# Mutating a nanobody against SecB

The target is the protein-export chaperone SecB from an unclassified Mesotoga.

Target sequence, possibly a single domain: MKPKIAGFQLVSHTIRSLSFEIRGELKEVSLKPDLDLIPKYEIRRKDERLSGELCLDISYNLKSGKKIIIAFKAIITGLFVSTRNMQEEEFERFIKYSGTPMLIQMARGLLISISAEAGLTPPIIIPMINSTTCFEEK

Starting nanobody, numbered sequentially like the target: QVQLQESGGGLVQAGGSLRLSCKASGITVSNYAMTWYRQAPGKERELVALIGQLDRTETVDSVKGRFTISRDNVQNTVYLEMNNLKPEDTAVYYCNAKRAFRRRSYWGQGTQVTVSS

Here is the predicted structure of the unmutated complex.
């Protein structure tokens, strides 16, 4: 079976900022994960095509109580385009539901690699999120 | 509670200048697309200027070169610098804040700008 190529494509991405810190002693007690995402998004229309820039600020911390023991931050920007005529609302949904998990996966891969190099066994994996609800207003 | 409070409106003669302020509480303006709209009597509300979440700015052609939008993240405030004002600029000016991937936006109560001949 051959997959269809989507009318929505990633053109490029940039890791704008990346930090990883071990701020305390690693103990045998399990740490509580704390994931936070701040999206920024702009869209432009040129020549019947849409382009959009998604900048995702990803903060993933492992805590003992209120103390952050491991701190990971990544700011990743993706540039996306429509390859067919598309309404801005539809394009925003592609950015939200396809672009966001794509950038999170890039951060996930970075953290796996960095935590492994830091000697952590097993390496730290950012959990999968429910992308349909991650930006809902409460 | 999210609140947007506009200020800086008033009565000014044609050719004059005003600076409108939109002070926000309950949100961080740097995370929002911030837009100034205006509504003249008997007309629909129209976009005047915006500053996007990535700091790109746009103004409508009728005010281009005369109005400038900016953002002060320390004061959590968005400004509209209005120069060379014309009677056609008379309207209630509204501040709007919208975040990526959310339908809901926030509106201020508006500030009156009146430009006399």
């Amino acid at each position: 079976m051959k997959p269809k190529i989507a009318g929505f494509q990633l053109v490029s991405h940039t890791i704008r900022s990346l930090s990883f810190e071990i701020r305390g002693e690693l103990k045998e007690v399990s740490l509580k994960p704390d994931l936070d995402l701040i999206p920024k998004y702009e869209i432009r229309r040129k020549d019947e095509r849409l382009s959009g820039e998604l900048c995702l600020d990803i903060s993933y911390n492992l805590k003992s109580g209120k103390k952050i023991i491991i701190a990971f931050k990544a700011i990743i920007t993706g540039l996306f385009v429509s390859t067919r005529n598309m309404q801005e609302e539809e394009f925003e949904r592609f950015i939200k539901y396809s672009g966001t998990p794509m950038l999170i996966q890039m951060a996930r891969g970075l953290l796996i690699s960095i935590s492994a190099e830091a000697g952590l066994t097993p390496p730290i994996i950012i959990p999968m999120i429910n992308s349909t609800t991650c930006f809902e207003e409460k | 509670q999210v609140q947007l409070q506009e200020s800086g409106g008033g009565l000014v003669q044609a050719g004059g200048s005003l600076r409108l302020s939109c002070k926000a509480s309950g949100i961080t303006v740097s995370n929002y697309a911030m837009t100034w709209y205006r509504q003249a009597p008997g007309k629909e509300r129209e976009l005047v200027a915006l500053i996007g979440q990535l700091d790109r700015t746009e103004t409508v052609d009728s005010v281009k070169g005369r109005f400038t939008i900016s953002r002060d993240n320390v004061q959590n405030t968005v400004y509209l610098e209005m120069n060379n004002l014309k009677p056609e600029d008379t309207a209630v000016y509204y501040c709007n804040a919208k975040r990526a991937f959310r339908r809901r936006s926030y509106w201020g109560q508006g500030t009156q700008v009146t430009v006399s001949s």

All structures and outcomes here are computed predictions, and none of these binders has been made or tested.

## Ser30Thr

Q: Ser30, in the binder's CDR1, hydrogen-bonds through its backbone to target Lys40. What does threonine change?

A: The candidate ranks about level with the starting design, which remains the reference. Thr30 makes the same bond, as expected of a contact that does not use the side chain.

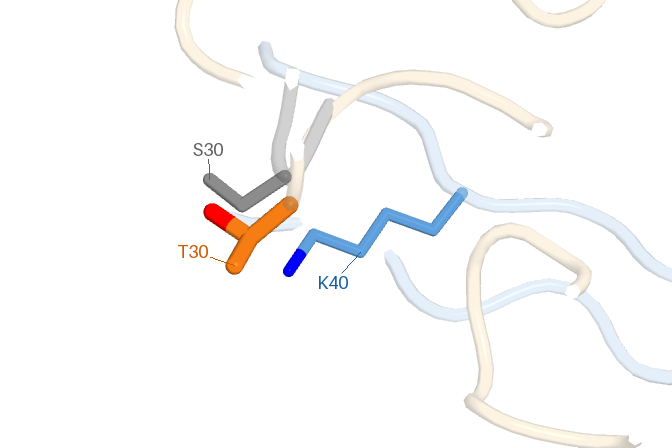
Ser30Thr beside target Lys40, with the old side chain gray, the new one orange and target residues blue. Throughout, dashed lines are the polar contacts of just the one model drawn; the discussion ignores those that don't recur across predictions.

## Ser30Asp, Thr57Ile, Arg102Gln

Q: Binder Ser30 bonds to target Lys40, while Thr57 in CDR2 has no steady partner. Arg102 in CDR3 lies against target Phe135 and Glu137 and bonds to the Phe135 backbone. How do these mutations fare together?

A: They score above the reference and are carried forward. Asp30 forms a salt bridge with Lys40, Ile57 stays uninvolved, and Gln102 keeps the backbone bond and the Glu137 contact. The new charge pair is a plausible cause, though it is not isolated.

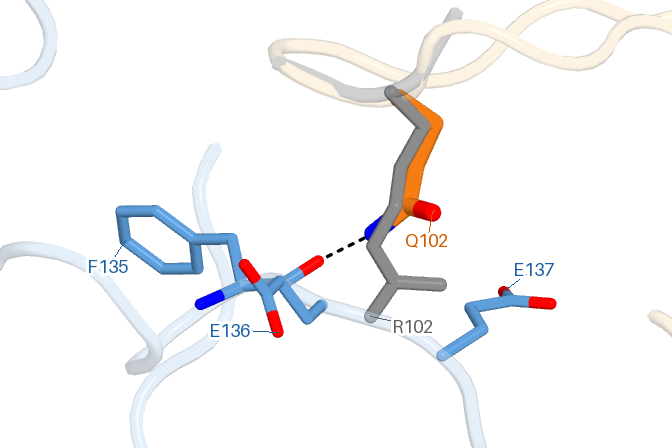
Arg102Gln with target Phe135, Glu136 and Glu137.

## Asp55Phe, Gln102Ser, Ser105Glu

Q: In CDR2, binder Asp55 makes a backbone hydrogen bond to target Glu42. In CDR3, Gln102 meets target Phe135 and Glu137, and Ser105 has no lasting contact. Where does this candidate rank?

A: Higher, so it becomes the reference. Phe55 keeps the bond and rests against target Glu42 and Arg44. Ser102 only grazes Phe135, and Glu105 finds no partner. Binder Ala100 gains contact with target Tyr41, while binder Phe101 loses target Ile95. Replacing an acid near Glu42 with a ring that covers neighboring side chains may explain the gain.

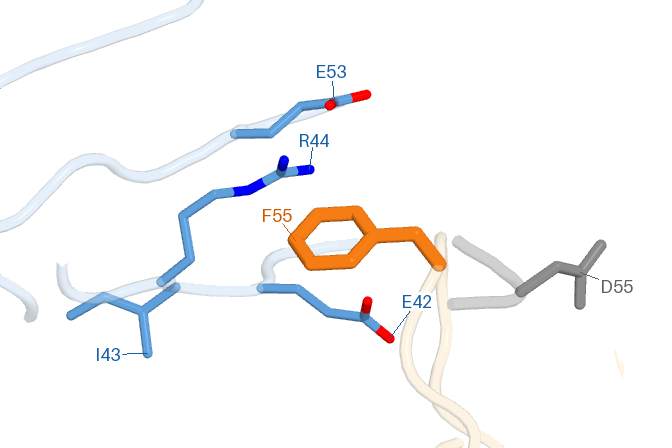
Asp55Phe with target Glu42, Ile43, Arg44 and Glu53.

## Phe55Arg, Arg56Lys, Ala100Gly

Q: Binder Phe55 and Arg56 both lie against target Glu42 and bond to it through their backbones, and Phe55 also covers Arg44. Ala100 in CDR3 touches target Pro39 and Tyr41. What follows from these mutations?

A: The candidate scores far below the reference and cannot be placed reliably on the target. Arg55 could repel Arg44, and Gly100 gives up a methyl group and may loosen the loop, but their effects cannot be separated.

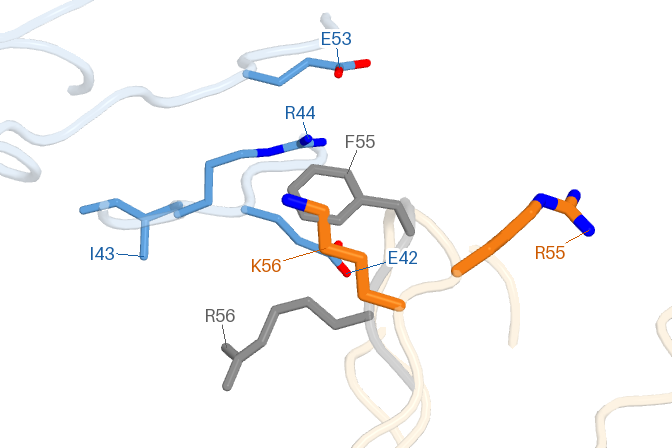
Phe55Arg and Arg56Lys, overlaid on the earlier pose, with target Glu42, Arg44 and Glu53.

## Asp30Ser, Phe55Gly, Ile57Thr

Q: Binder Asp30 pairs with target Lys40, Phe55 covers target Glu42 and Arg44, and Ile57 has no steady contact. What happens with smaller side chains?

A: This candidate ranks worse. Ser30 and Gly55 make only backbone bonds, and Thr57 remains uninvolved. Binder Arg56 stops resting on Glu42 and approaches the like-charged Arg44. Losing the salt bridge and the ring may both contribute.

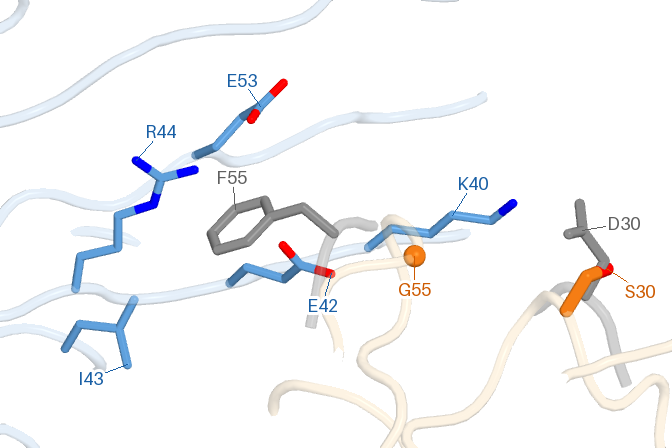
Phe55Gly and Asp30Ser with target Lys40, Glu42 and Arg44.

## Gly52Lys, Phe101Leu, Ser102Arg

Q: Binder Gly52 in CDR2 brushes target Glu42, and Ser102 brushes target Phe135. Phe101 in CDR3 sits among target Pro39, Tyr41, Leu54, Glu92, Lys96 and Phe135. How does the candidate compare?

A: It ranks far lower, with no dependable binding geometry predicted. The starting design accommodated Arg102, so suspicion falls more on crowding by Lys52 or a poorer fit of Leu101.

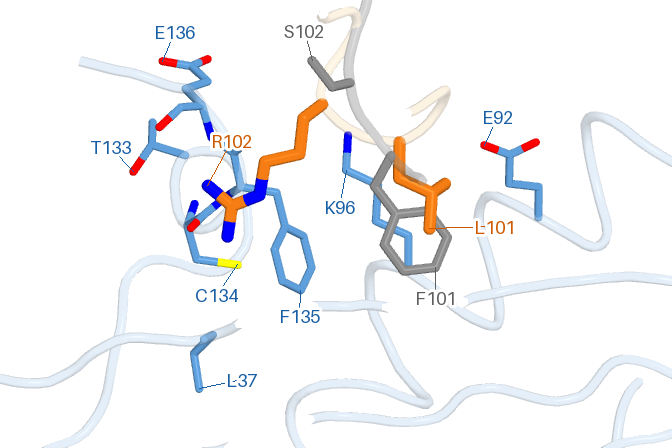
Phe101Leu and Ser102Arg, overlaid on the earlier pose, with target Glu92, Lys96 and Phe135.

## Asp30Ser, Arg56Lys, Phe101Gly

Q: Binder Asp30 pairs with target Lys40, Arg56 rests on target Glu42, and Phe101 occupies the site around target Tyr41 and Phe135. What is the combined effect?

A: The design scores far below the reference. Ser30 trades the salt bridge for a backbone bond, while Lys56 keeps Glu42 and adds a bond to the backbone of target Ile43. Gly101 makes only backbone bonds, to target Tyr41 and Lys96, and binder Gln53 loses its bonds to the backbone of target Pro39 and Tyr41. Removing the ring is probably a major cost, though other mutations accompany it.

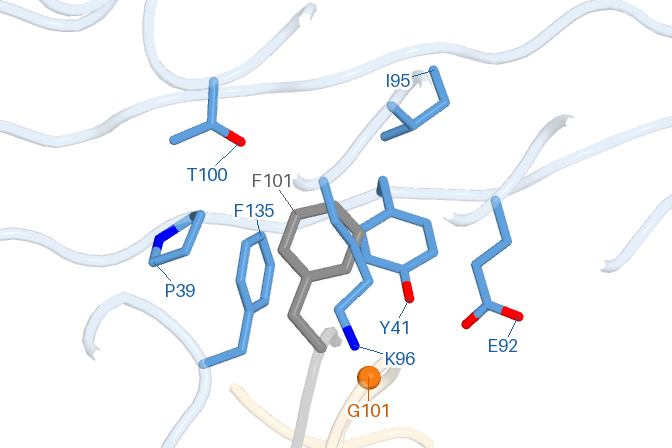
Phe101Gly with target Pro39, Tyr41, Lys96 and Phe135.

## Phe101Lys

Q: Binder Phe101 touches target Pro39, Tyr41, Leu54 and Phe135, along with Glu92 and Lys96. How does lysine fare there?

A: It ranks far worse, and the predicted placement becomes unreliable. This mutation stands alone, so the loss belongs to position 101. Despite the nearby Glu92, the site is largely nonpolar and probably suits a broad ring better than a flexible, charged chain.

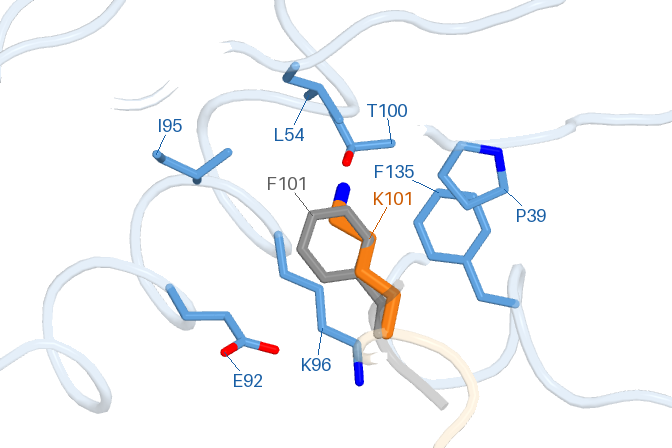
Phe101Lys, overlaid on the earlier pose, with target Pro39, Leu54, Glu92, Lys96 and Phe135.

## Asn31Trp, Gly52His, Arg104Tyr

Q: Binder Asn31 in CDR1 touches target Ile38, Gly52 skims target Glu42, and Arg104 in CDR3 lies along target Glu137. What do rings at these positions do?

A: The candidate scores far lower, and its position on SecB is uncertain. The added bulk at 31 or 52 may not fit, and Tyr104 removes a positive charge beside an acid. Any of these could be responsible.

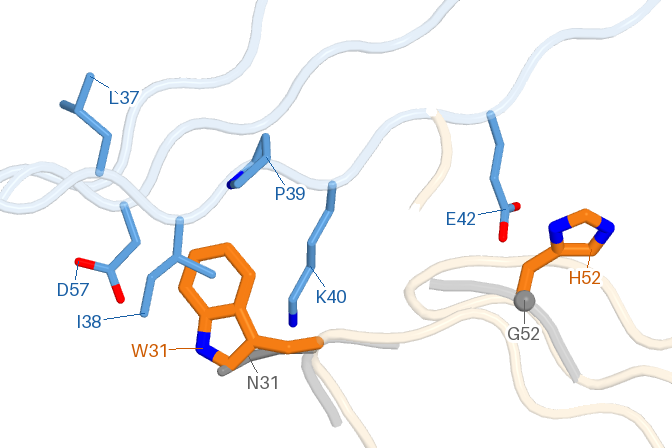
Asn31Trp and Gly52His, overlaid on the earlier pose, with target Ile38, Lys40 and Glu42.

## Ala100Tyr

Q: Binder Ala100 sits against target Pro39 and Tyr41. What is the result of tyrosine here?

A: On its own, this mutation ranks far below the reference and leaves no trustworthy model of the complex. Alanine's methyl group already reaches the target, so there is probably too little room for a ring.

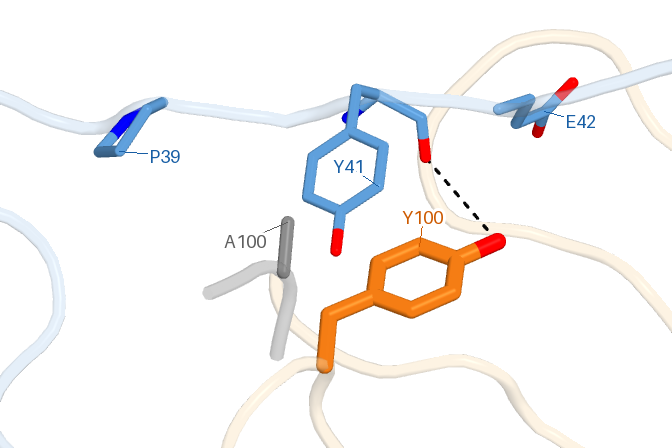
Ala100Tyr with target Pro39, Tyr41 and Glu42.

## Asp30Glu, Asn31Ser, Gln53Tyr

Q: Binder Asp30 pairs with target Lys40, and Asn31 touches target Ile38. Gln53 in CDR2 lies against Lys40, bonds to the backbone of target Pro39 and Tyr41, and uses its own backbone to bond to Glu42. How does this set rank?

A: Far worse, with no convincing docked arrangement. Glu30 keeps the charge and Ser31 stays polar, whereas Tyr53 discards an amide well suited to bonding with a strand's backbone. That makes position 53 a likely but unproven cause.

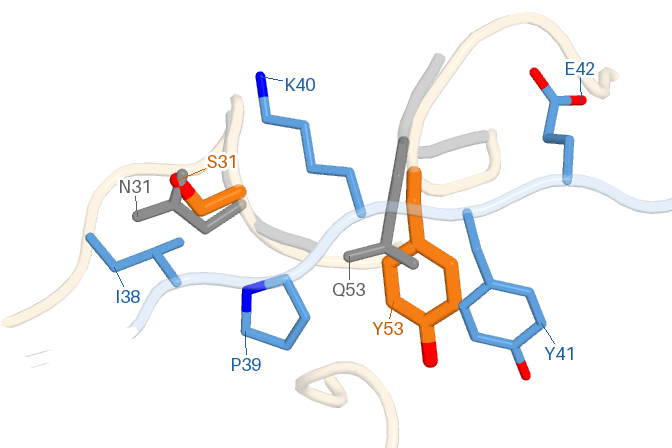
Gln53Tyr and Asn31Ser with target Ile38, Pro39, Lys40 and Tyr41.

## Gly52Asn, Phe55Asp, Arg56Tyr

Q: Binder Gly52 lightly touches target Glu42, while Phe55 and Arg56 rest on it and bond to it through their backbones. What comes of these CDR2 mutations?

A: The candidate scores far below the reference, and no pose is well supported. Asp55 returns an acid to the vicinity of Glu42 just as Tyr56 removes a positive charge, which may be unfavorable. Asn52 could also crowd the loop.

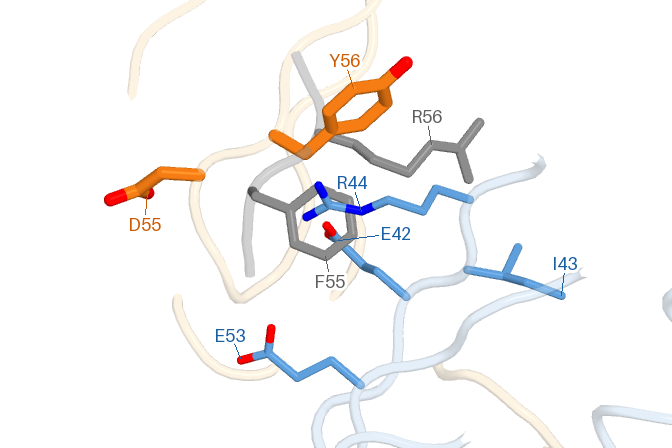
Arg56Tyr and Phe55Asp, overlaid on the earlier pose, with target Glu42, Arg44 and Glu53.

## Phe55Leu, Phe101Leu, Tyr106Ser

Q: Binder Phe55 covers target Glu42 and Arg44, Phe101 nestles by target Tyr41 and Phe135, and Tyr106 in CDR3 hydrogen-bonds to target Glu137. How do non-aromatic replacements compare?

A: They rank far lower, and the complex is not predicted reliably. Leucine is hydrophobic but lacks a flat face, and serine may be too short to reach Glu137. The blame cannot be assigned to one position.

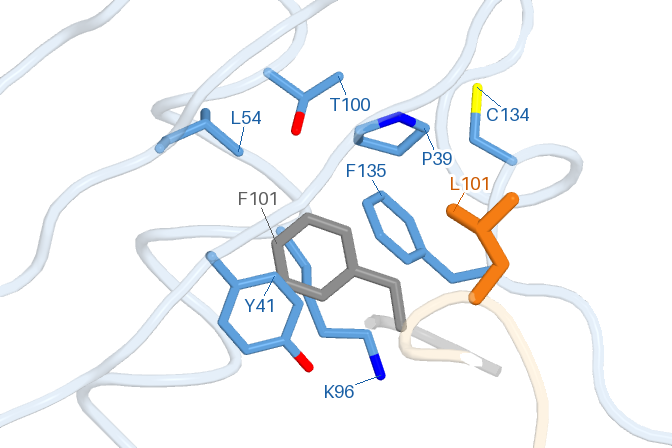
Phe101Leu with target Pro39, Tyr41, Leu54 and Phe135.

## Asp30Phe, Leu54Phe, Phe101Ile

Q: Binder Asp30 pairs with target Lys40, and Phe101 occupies its largely nonpolar site. Binder Leu54 in CDR2 touches target Lys40, Tyr41, Glu42 and Glu53, with a backbone bond to Glu42. Where does this candidate stand?

A: It scores far below the reference, without a credible placement. Phe30 cannot form a salt bridge, Phe54 may be too bulky, and Ile101 may fit less well than the ring.

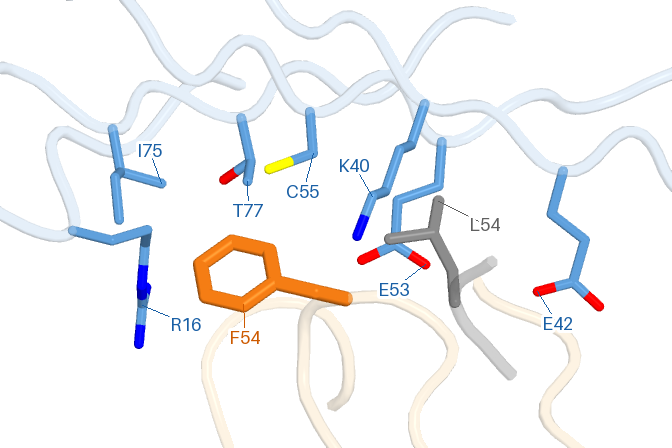
Leu54Phe with target Lys40, Glu42, Glu53 and Cys55.

## Arg104Lys

Q: Binder Arg104 lies along Glu137, in a loop at the end of the target chain. What does a different positive side chain do?

A: It ranks higher and becomes the reference. Lys104 keeps the Glu137 contact and adds a hydrogen bond to the backbone of target Lys138. Binder Tyr32 and Arg99 now rest against Glu137, and Ser102 bonds to it. The slimmer lysine apparently keeps the complementary charge while letting its neighbors close in.

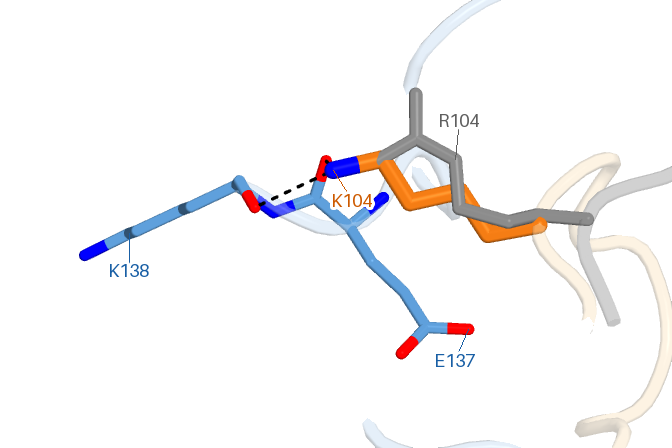
Arg104Lys with target Glu137 and Lys138.

## Asp30Phe, Tyr32Arg, Arg103Leu

Q: Binder Asp30 holds target Lys40 by a salt bridge and a backbone bond. Tyr32 in CDR1 touches and hydrogen-bonds to target Glu137, and Arg103 in CDR3 grazes target Glu136. How do these mutations score?

A: Far below the reference, with the binding geometry unresolved. Phe30 forfeits the charge pair, and Arg32, though opposite in charge to Glu137, may not reproduce tyrosine's fit. Neither explanation is tested separately.

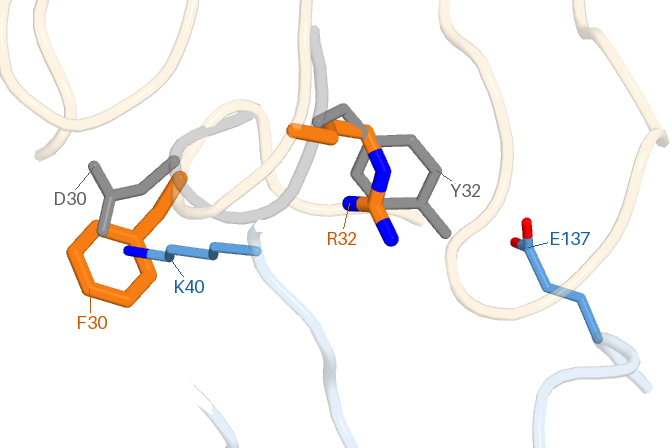
Asp30Phe and Tyr32Arg, overlaid on the earlier pose, with target Lys40 and Glu137.

## Tyr32Gln, Arg56Leu, Tyr106Phe

Q: Binder Tyr32 and Tyr106 both touch and hydrogen-bond to target Glu137, while Arg56 lies against target Glu42. What is the outcome here?

A: The candidate ranks far worse and has no reliable position on the target. Both acids may lose partners, since Phe106 lacks the hydroxyl, Gln32 is shorter than tyrosine, and Leu56 is uncharged.

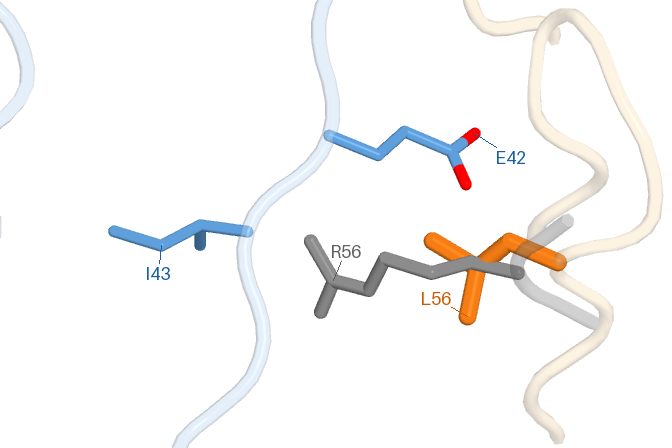
Arg56Leu, overlaid on the earlier pose, with target Glu42 and Ile43.

## Phe55Gly, Arg103Ser, Lys104Arg

Q: Binder Phe55 covers target Glu42 and Arg44, Arg103 brushes target Glu136, and Lys104 meets target Glu137 and the Lys138 backbone. How does this combination compare?

A: It ranks lower. Gly55 retains only its backbone bond, Ser103 has no steady partner, and Arg104 loses the Lys138 bond. Binder Arg99 gains a salt bridge to Glu137, but binder Arg56 again approaches Arg44. Both Gly55 candidates show that approach, suggesting that the ring helps keep these positive charges apart.

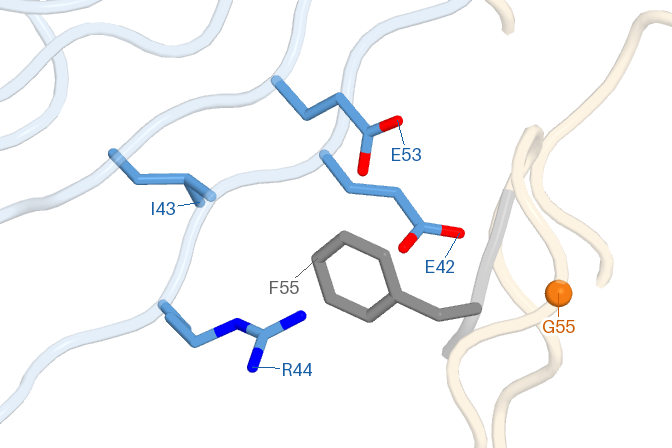
Phe55Gly with target Glu42, Ile43, Arg44 and Glu53.

## The resulting design

The best design is the Arg104Lys candidate, which also carries Ser30Asp, Asp55Phe, Thr57Ile, Arg102Ser and Ser105Glu relative to the start. It ranks far above the starting nanobody, and its predicted interface is moderately confident.

Its sequence: QVQLQESGGGLVQAGGSLRLSCKASGITVDNYAMTWYRQAPGKERELVALIGQLFRIETVDSVKGRFTISRDNVQNTVYLEMNNLKPEDTAVYYCNAKRAFSRKEYWGQGTQVTVSS

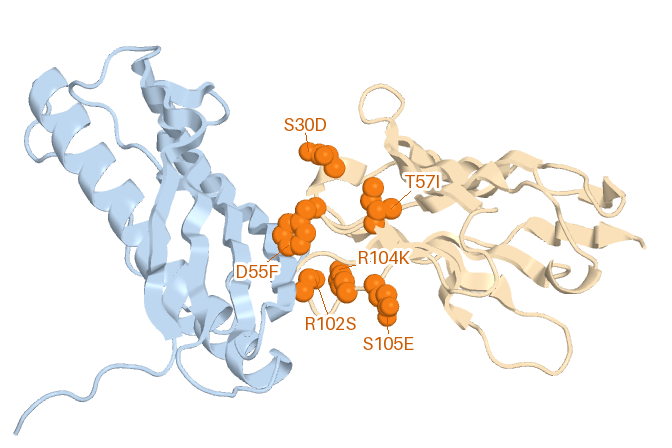
The final complex, with the target pale blue, the binder pale orange and side chains that differ from the start as orange spheres.

## What SecB wants from a binder

Along the target strand from Ile38 to Arg44, the predictions favor backbone hydrogen bonds from binder residues 53 to 56, supported by the amide of Gln53 and the nonpolar Leu54. They also favor aspartate at 30 to pair with target Lys40, and phenylalanine at 55 to cover target Glu42 and Arg44. These preferences come from grouped mutations and remain tentative.

Single mutations give firmer evidence in CDR3. The predictions favor small alanine over tyrosine at 100, and phenylalanine over lysine at 101, in the site around target Pro39, Tyr41, Leu54 and Phe135. At 104 they favor lysine over arginine, with binder Tyr32, Ser102 and Tyr106 donating hydrogen bonds to target Glu137.

The predictions argue against bulk at 100, giving up the ring at 101 and, less certainly, enlarging Gly52, removing the ring at 55 or stripping target Lys40 and Glu137 of their partners. Binder Ile57 and Glu105 make no steady contacts, and nothing shows that they help.